Student: The target is a cyanobacterial DUF5678 domain-containing protein: MTDSISQEQAQEMLRWLNKNRDTVLDLYKNQYIAYNEKGVIAHGENLQNVLEEANTTNQEFVIYLVPSCRYSIQILPIQV
The starting design is a 79-residue minibinder: SVLEIIKKLLKKKYFFPQSWRVDSKGNLYIIGFLLDKDENEGYWVGLFIDKNGNITNAVMEDASPSDVKEYEKIFELLQ

Backbone model:
């Protein structure tokens, strides 16, 4: 049994957030969300609570800390 | 391949992380915006990074012109 995100699912996750970014910003500003290609499966201000809730769904997901505005710098940028 | 293209871009470009997940084996999937400042281009990318730090796979989508313009503004504000 794999517990990793497939390449197809990874692509669909990119597309989902790109299509739904404004809604996510409106609903979840300054919260963590756990989401996948089907939508948001958990959200809240406490990351550990969000992880616990999302993990109960047995779905693959990614975590996004929703910024206060659409184009903001994340706390952990990767210099390339 | 997409992976080889992204590896080359990451050596010379700015990556703005957005979403992530670490699996039970220590592998990371991370989504972010990759800005090519020199070409005024940008990409939404997903990177598969193993526990040793190697990028083992990648996916990408072209970014809209408005996304690129706004991330260029963010980059300029950091200077």
């Amino acid at each position: 049994m794999t517990d990793s995100i497939s390449q197809e699912q990874a692509q669909e996750m990119l597309r989902w957030l790109n299509k739904n970014r404004d809604t996510v910003l409106d609903l979840y500003k300054n919260q963590y969300i756990a989401y996948n290609e089907k939508g948001v499966i958990a959200h809240g201000e406490n990351l550990q609570n969000v992880l616990e809730e999302a993990n109960t769904t047995n779905q693959e997901f990614v975590i996004y800390l929703v910024p206060s505005c659409r184009y903001s710098i994340q706390i952990l940028p990767i210099q390339v | 391949s997409v992976l080889e293209i992204i590896k080359k871009l990451l050596k010379k470009k700015y990556f703005f992380p957005q979403s992530w997940r670490v699996d039970s084996k220590g592998n990371l999937y991370i989504i972010g915006f990759l800005l090519d400042k020199d070409e005024n281009e940008g990409y939404w990318v997903g990177l598969f990074i193993d526990k040793n730090g190697n990028i083992t796979n990648a996916v990408m989508e072209d970014a809209s012109p408005s996304d690129v313009k706004e991330y260029e503004k963010i980059f300029e504000l950091l200077q």
Where do they meet?

Tutor: The binder's sheet lies against the target helix carrying A10, L14 and N18. Binder W20 pairs backbone to backbone with target I63, flanked by binder S19 on target Y35 and binder R21 on target E60. The binder's second helix reaches target Y71 and I73. All structures and binding effects here are computed, so they may be mistaken.

Student: Take each variant against the template, the best design so far. What does the binder mutation pair L28W/Y71F do?

Tutor: It ranks better and becomes the template. Binder L28 has no steady contact, whereas the larger W28 reaches target L76 and P77, plausibly covering nonpolar surface. Binder F71 gives up the tyrosine's contact with target Y71. The pose also shifts, bringing binder W20 onto target L47 and L76, so neither mutation can take sole credit.

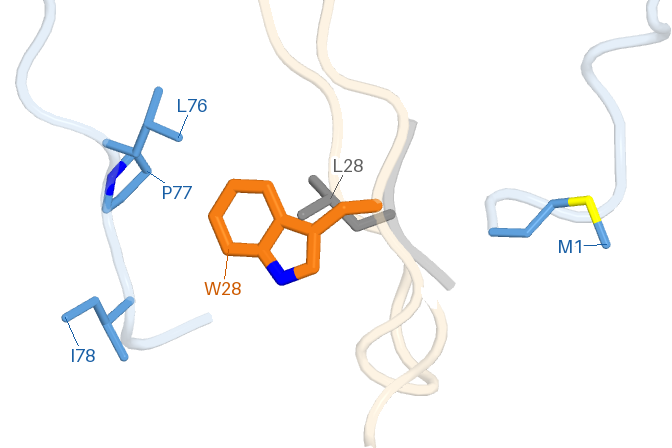
L28W, old side chain gray and new orange, with target L76, P77 and I78 in blue. Throughout, dashed lines are the polar contacts of just the one model drawn; the text counts only contacts that most of the models share.

Student: And W20M/F48M?

Tutor: That ranks far worse. Binder W20 lies against target L47, I63, L76 and P77, but M20 keeps no steady contact, even the backbone pairing. Binder F48 rests on target I5 and A10, while M48 only grazes I5. The pose moves, perhaps because flexible methionines replace broad rings poorly.

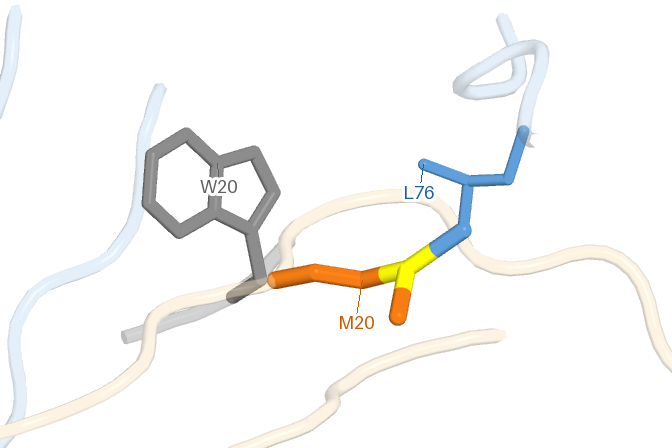
W20M with target L76, the old binder overlaid on the new pose.

Student: What about W20R/F48E?

Tutor: It is predicted to be strongly deleterious, and no reliable binding arrangement emerges. Both mutations put charges where rings meet nonpolar target side chains, and burying a charge without a partner is usually costly.

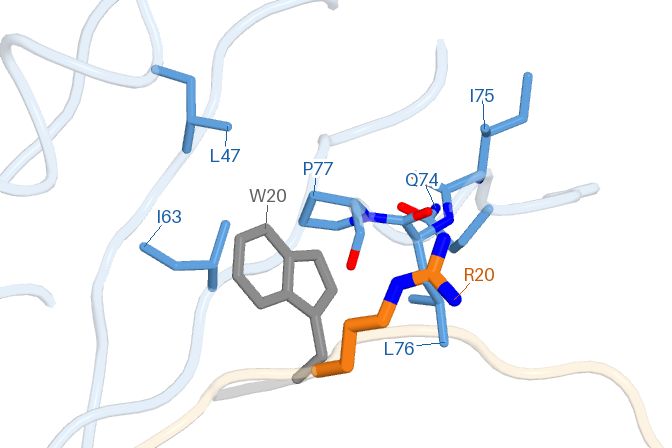
W20R overlaid on the template's pose, with target L47, I63, L76 and P77.

Student: How does Q18I/R21N/W28R fare?

Tutor: It is far inferior by the score. Binder R21 makes a salt bridge with target E60 and hydrogen bonds to target N55 and the F61 backbone; the shorter, neutral N21 just touches target I63. In the shifted pose, binder R28 loses target L76 and P77, and binder I18 trades target Y64 and S72 for I73. Any of these losses could matter.

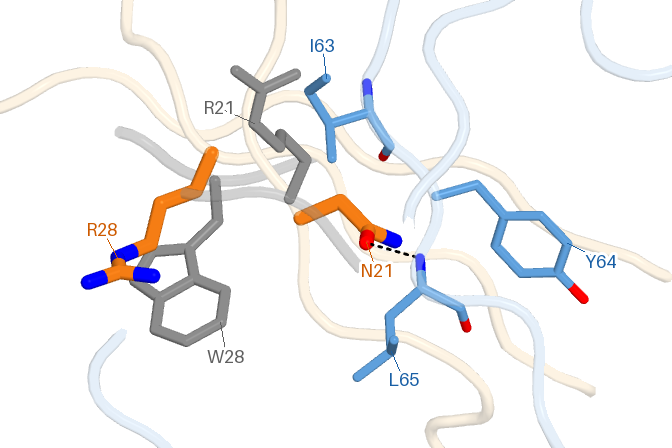
R21N and W28R with target I63, Y64 and L65, the old binder overlaid on the new pose.

Student: And F48Y/D67T/L78M?

Tutor: This ranks better, so the template takes on all of them. Binder F48 offers only nonpolar contact, while Y48 hydrogen bonds to the backbone of target I5, S6 and Q7. Adding a hydroxyl while keeping the ring is a plausible gain, though it isn't isolated. Binder T67 brushes target R21, and binder M78 meets target I73 as the leucine does.

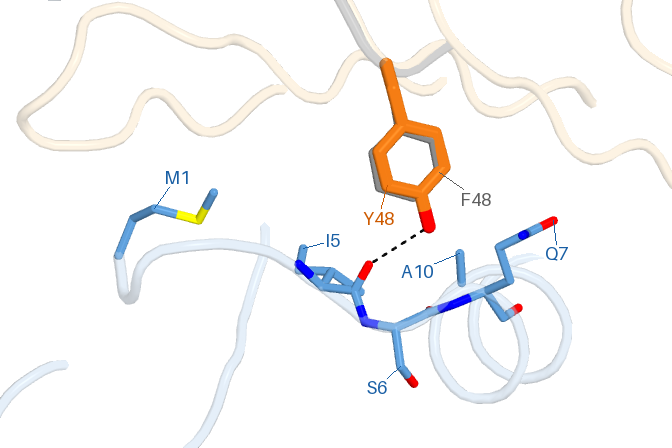
F48Y with target I5, S6, Q7 and A10.

Student: What happens with W28V/Y48L/M78I?

Tutor: It ranks much worse, and the complex can't be placed with confidence. Leucine lacks the hydroxyl binder Y48 uses on the target backbone, and valine may be too short for target I78, where binder W28 now rests. Branching at binder position 78 could also alter the fit against target I73.

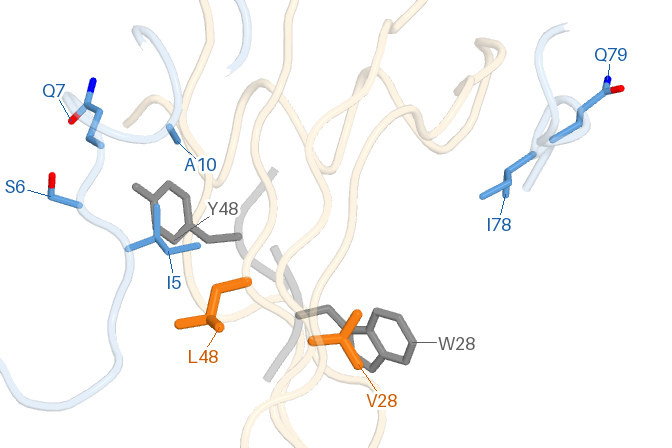
Y48L and W28V with target I5, S6, Q7 and I78.

Student: And I5K/E61I?

Tutor: The pair is predicted to be highly deleterious. Binder E61 has a salt bridge to target R15 and a hydrogen bond to target Q11; I61 loses both and lies against target A10 and Q11. Binder position 5 has no steady target contact either way, though lysine might disturb the binder's own fold. This variant can't separate those effects.

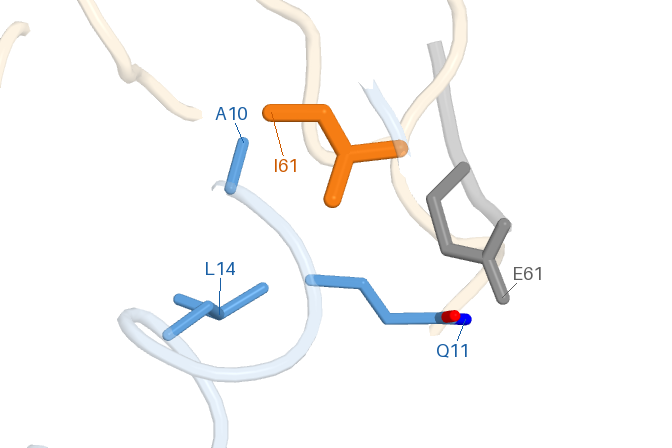
E61I with target A10, Q11 and L14, the old binder overlaid on the new pose.

Student: What of R21F/Y48E/E61R?

Tutor: It is greatly inferior by the score, with no trustworthy pose. Phenylalanine can't supply binder R21's hydrogen bonds, glutamate removes binder Y48's ring and hydroxyl, and arginine at binder position 61 would face the like charge of target R15. Each is a possible cause.

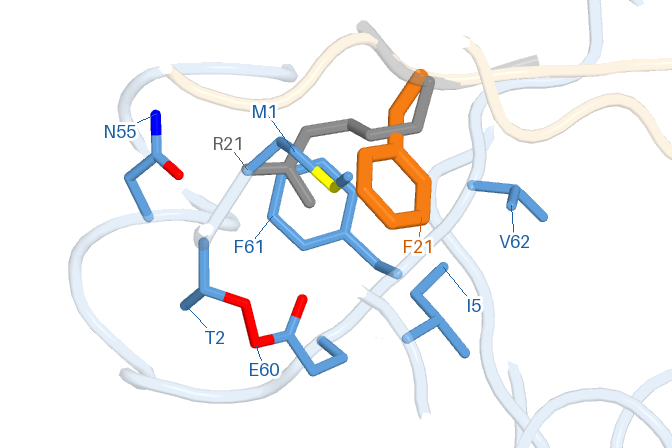
R21F overlaid on the template's pose, with target N55, E60, F61 and V62.

Student: How about Q18I/W20F?

Tutor: It ranks worse. Binder I18 still touches target Y64 but loses glutamine's hydrogen bonds to target R21 and Y64. Binder F20 keeps the pairing with target I63, yet no longer reaches target Y32, L76 or P77. The smaller ring may leave that patch underfilled.

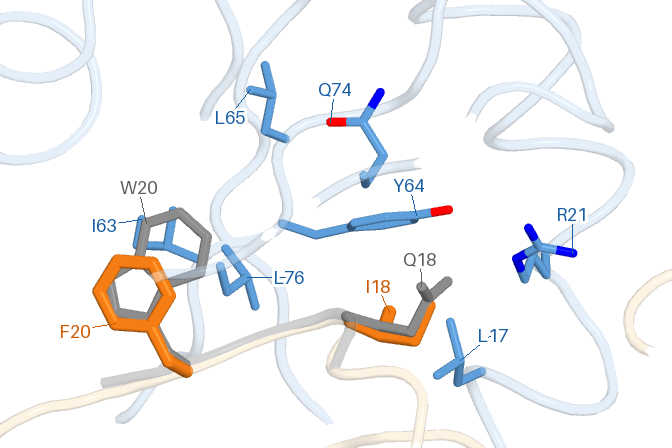
W20F and Q18I with target R21, I63, Y64 and L76.

Student: And I6V/E41K/E61I?

Tutor: This one is superior by the score and is the new template. Binder I61 gives up glutamate's polar bonds and lies against target L14, R15 and N18, while binder positions 6 and 41 have no steady target contact before or after. So the salt bridge to target R15 seems dispensable. That casts suspicion on I5K in the earlier variant, although I61 sits differently there and is never tested alone.

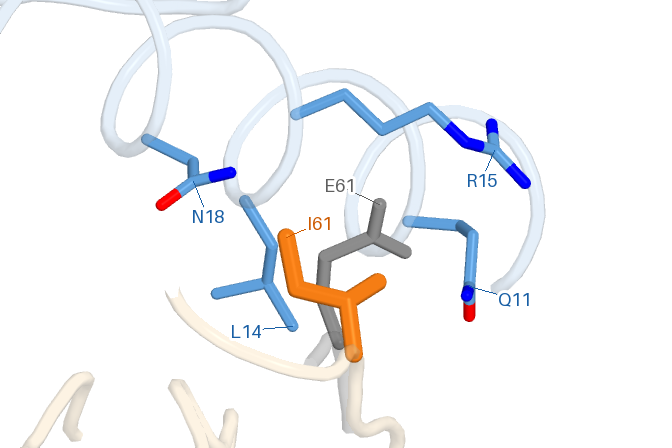
E61I with target Q11, L14, R15 and N18.

Student: What does S19L/V59G/I74V do?

Tutor: It ranks far worse, and its placement is uncertain. Leucine adds bulk and removes the hydroxyl with which binder S19 bonds to target Y35. Glycine removes binder V59's side chain from target Q7, A10 and L14 and may loosen the strand. I74V trims a side chain touching target Y71.

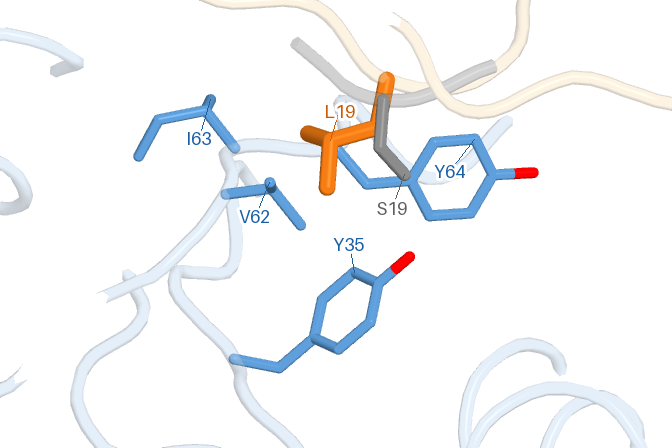
S19L overlaid on the template's pose, with target Y35, V62, I63 and Y64.

Student: And W44R/E70V/K73V?

Tutor: The prediction is strongly deleterious, without a dependable pose. Binder W44 spreads across target L14, L17, N18 and R21, where arginine would bring charge near leucines and another arginine. Valines would also remove binder E70's salt bridges to target R21 and R70 and shorten binder K73, which rests on target Y71.

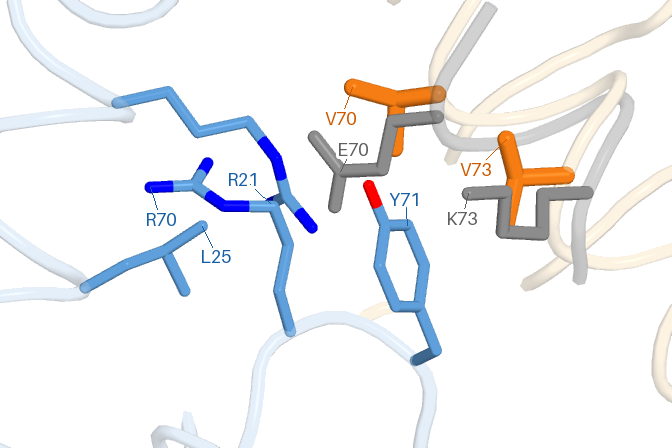
E70V and K73V overlaid on the template's pose, with target R21, R70 and Y71.

Student: What about S19D/M78F?

Tutor: By the score it is far inferior, with no convincing complex. Binder S19 sits against target Y35 and V62, a spot that may suit neither aspartate's charge nor leucine's bulk. A rigid ring replacing binder M78 could also fit target I73 poorly.

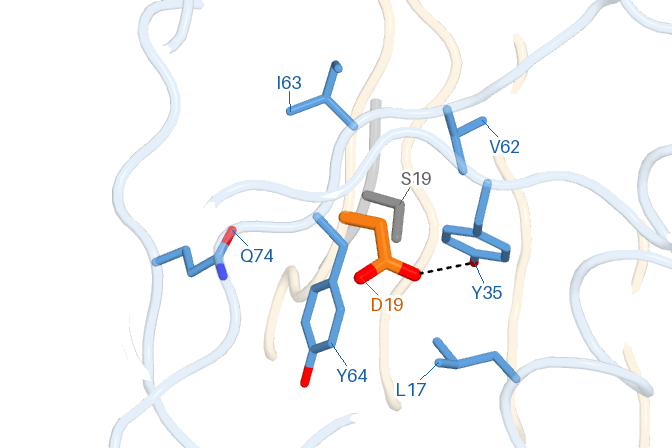
S19D with target Y35, V62, I63 and Y64.

Student: And W20V/K25V?

Tutor: That is inferior by the score. Binder V20 keeps the backbone pairing with target I63 but loses tryptophan's packing against target Y32, I63 and L76. Binder position 25, in a loop, has no steady target contact in either form, so the missing ring is the likelier cause.

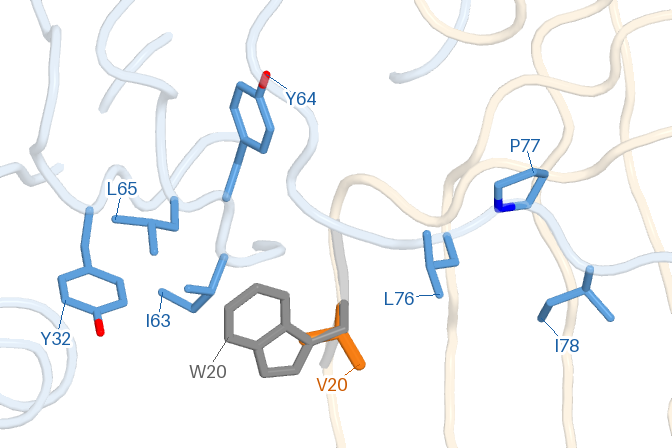
W20V with target Y32, I63 and L76.

Student: How does W20I/R21F/I61Q rank?

Tutor: Far worse, and no pose is credible. It removes binder W20's ring and binder R21's polar links to target N55, E60 and F61 together, probably weakening the strand contact. Glutamine also puts a polar group where binder I61 meets target L14.

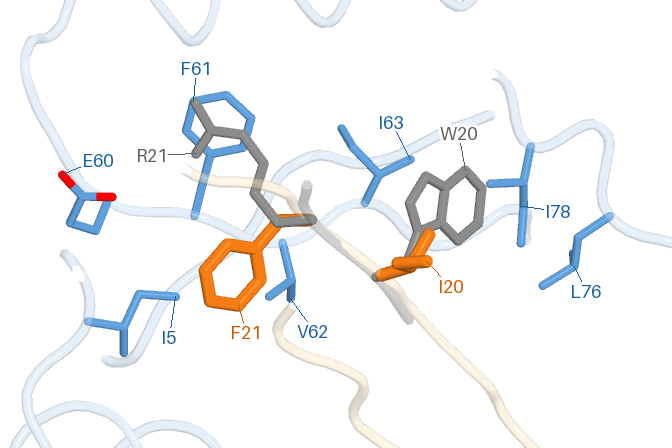
W20I and R21F overlaid on the template's pose, with target E60, F61, I63 and L76.

Student: And V22T/W28F/D62K?

Tutor: It is predicted to be severely deleterious, leaving the pose unresolved. In the template, binder V22 only grazes target Q79, binder W28 target I78 and V80, and binder D62 target N18. Such light contacts don't explain the result.

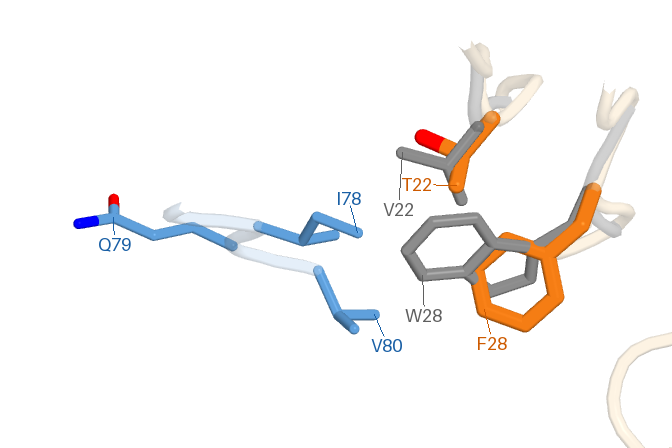
W28F and V22T overlaid on the template's pose, with target I78, Q79 and V80.

Student: What happens with E70Q/L77K?

Tutor: It is predicted to be about neutral, so the template stays. Binder Q70 loses the salt bridges to target R21 and R70, but replaces a like-charge encounter with target D22 by a hydrogen bond. Binder K77 swaps leucine's packing on target Y71 for a bond to its backbone. Gains and losses may cancel.

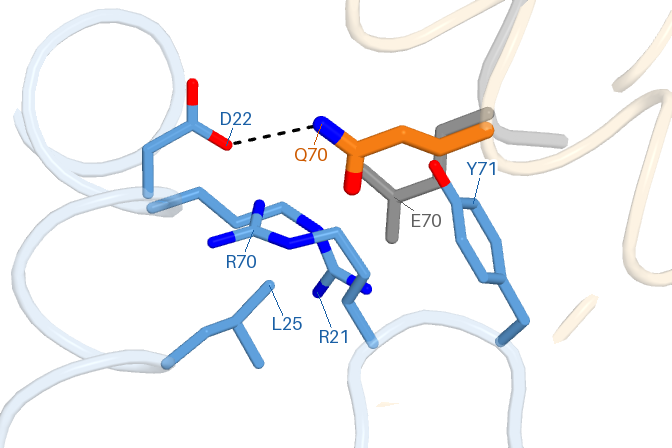
E70Q with target R21, D22, R70 and Y71.

Student: And R21I/V59M?

Tutor: It ranks much worse, with no well-defined pose. Isoleucine can't reproduce binder R21's bonds to target N55, E60 and F61. Methionine may crowd the space binder V59 occupies against target Q7, A10 and L14.

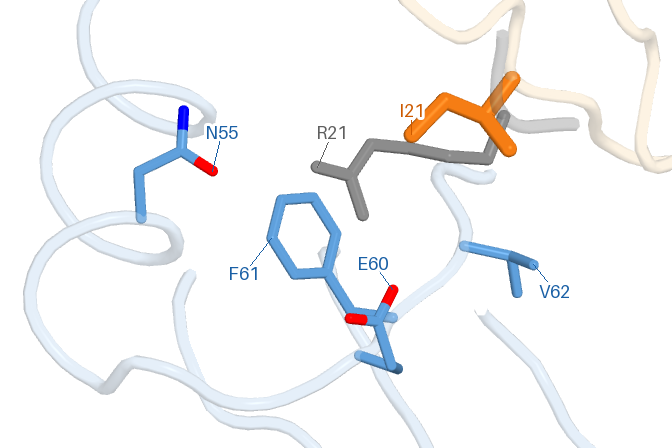
R21I overlaid on the template's pose, with target N55, E60, F61 and V62.

Student: Which design is best overall?

Tutor: The template carrying I6V/L28W/E41K/F48Y/E61I/D67T/Y71F/L78M. It ranks far better than the start, and its interface is confidently predicted: SVLEIVKKLLKKKYFFPQSWRVDSKGNWYIIGFLLDKDENKGYWVGLYIDKNGNITNAVMIDASPSTVKEFEKIFELMQ

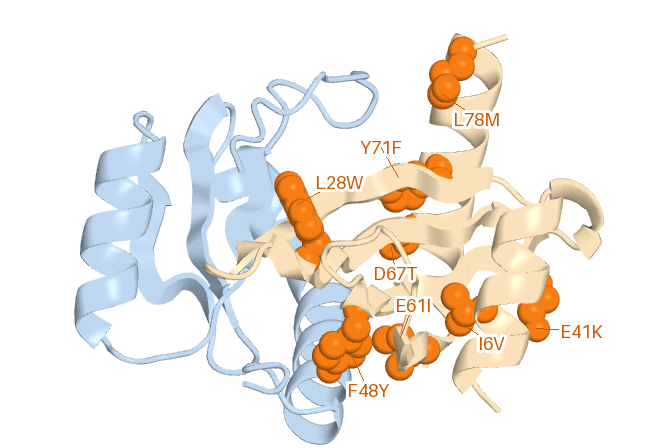
The final complex, target pale blue and binder pale orange, with side chains that differ from the start as orange spheres.

Student: So what does this target want from a binder?

Tutor: The predictions favor a binder strand paired with target I63, carrying small, polar S19 against target Y35, broad W20 against target Y32 and L76, and long, positive R21 toward target N55 and E60. Binder Q18 adds hydrogen bonds to target R21 and Y64.

Along the target helix bearing A10 and L14, they favor nonpolar cover from binder Y29, I31, W44, V59 and I61, with binder Y48's hydroxyl reaching the backbone of target I5 and S6. The binder's second helix lies on target Y71 and I73, and tolerates Q70 and K77 together.

They disfavor shrinking binder W20, replacing binder R21, adding bulk or charge at binder position 19, resizing binder V59, and putting charges at binder positions 20, 44 or 48. Even residues with little target contact can't be assumed free to change. Every variant combines mutations, so each of these preferences is an inference.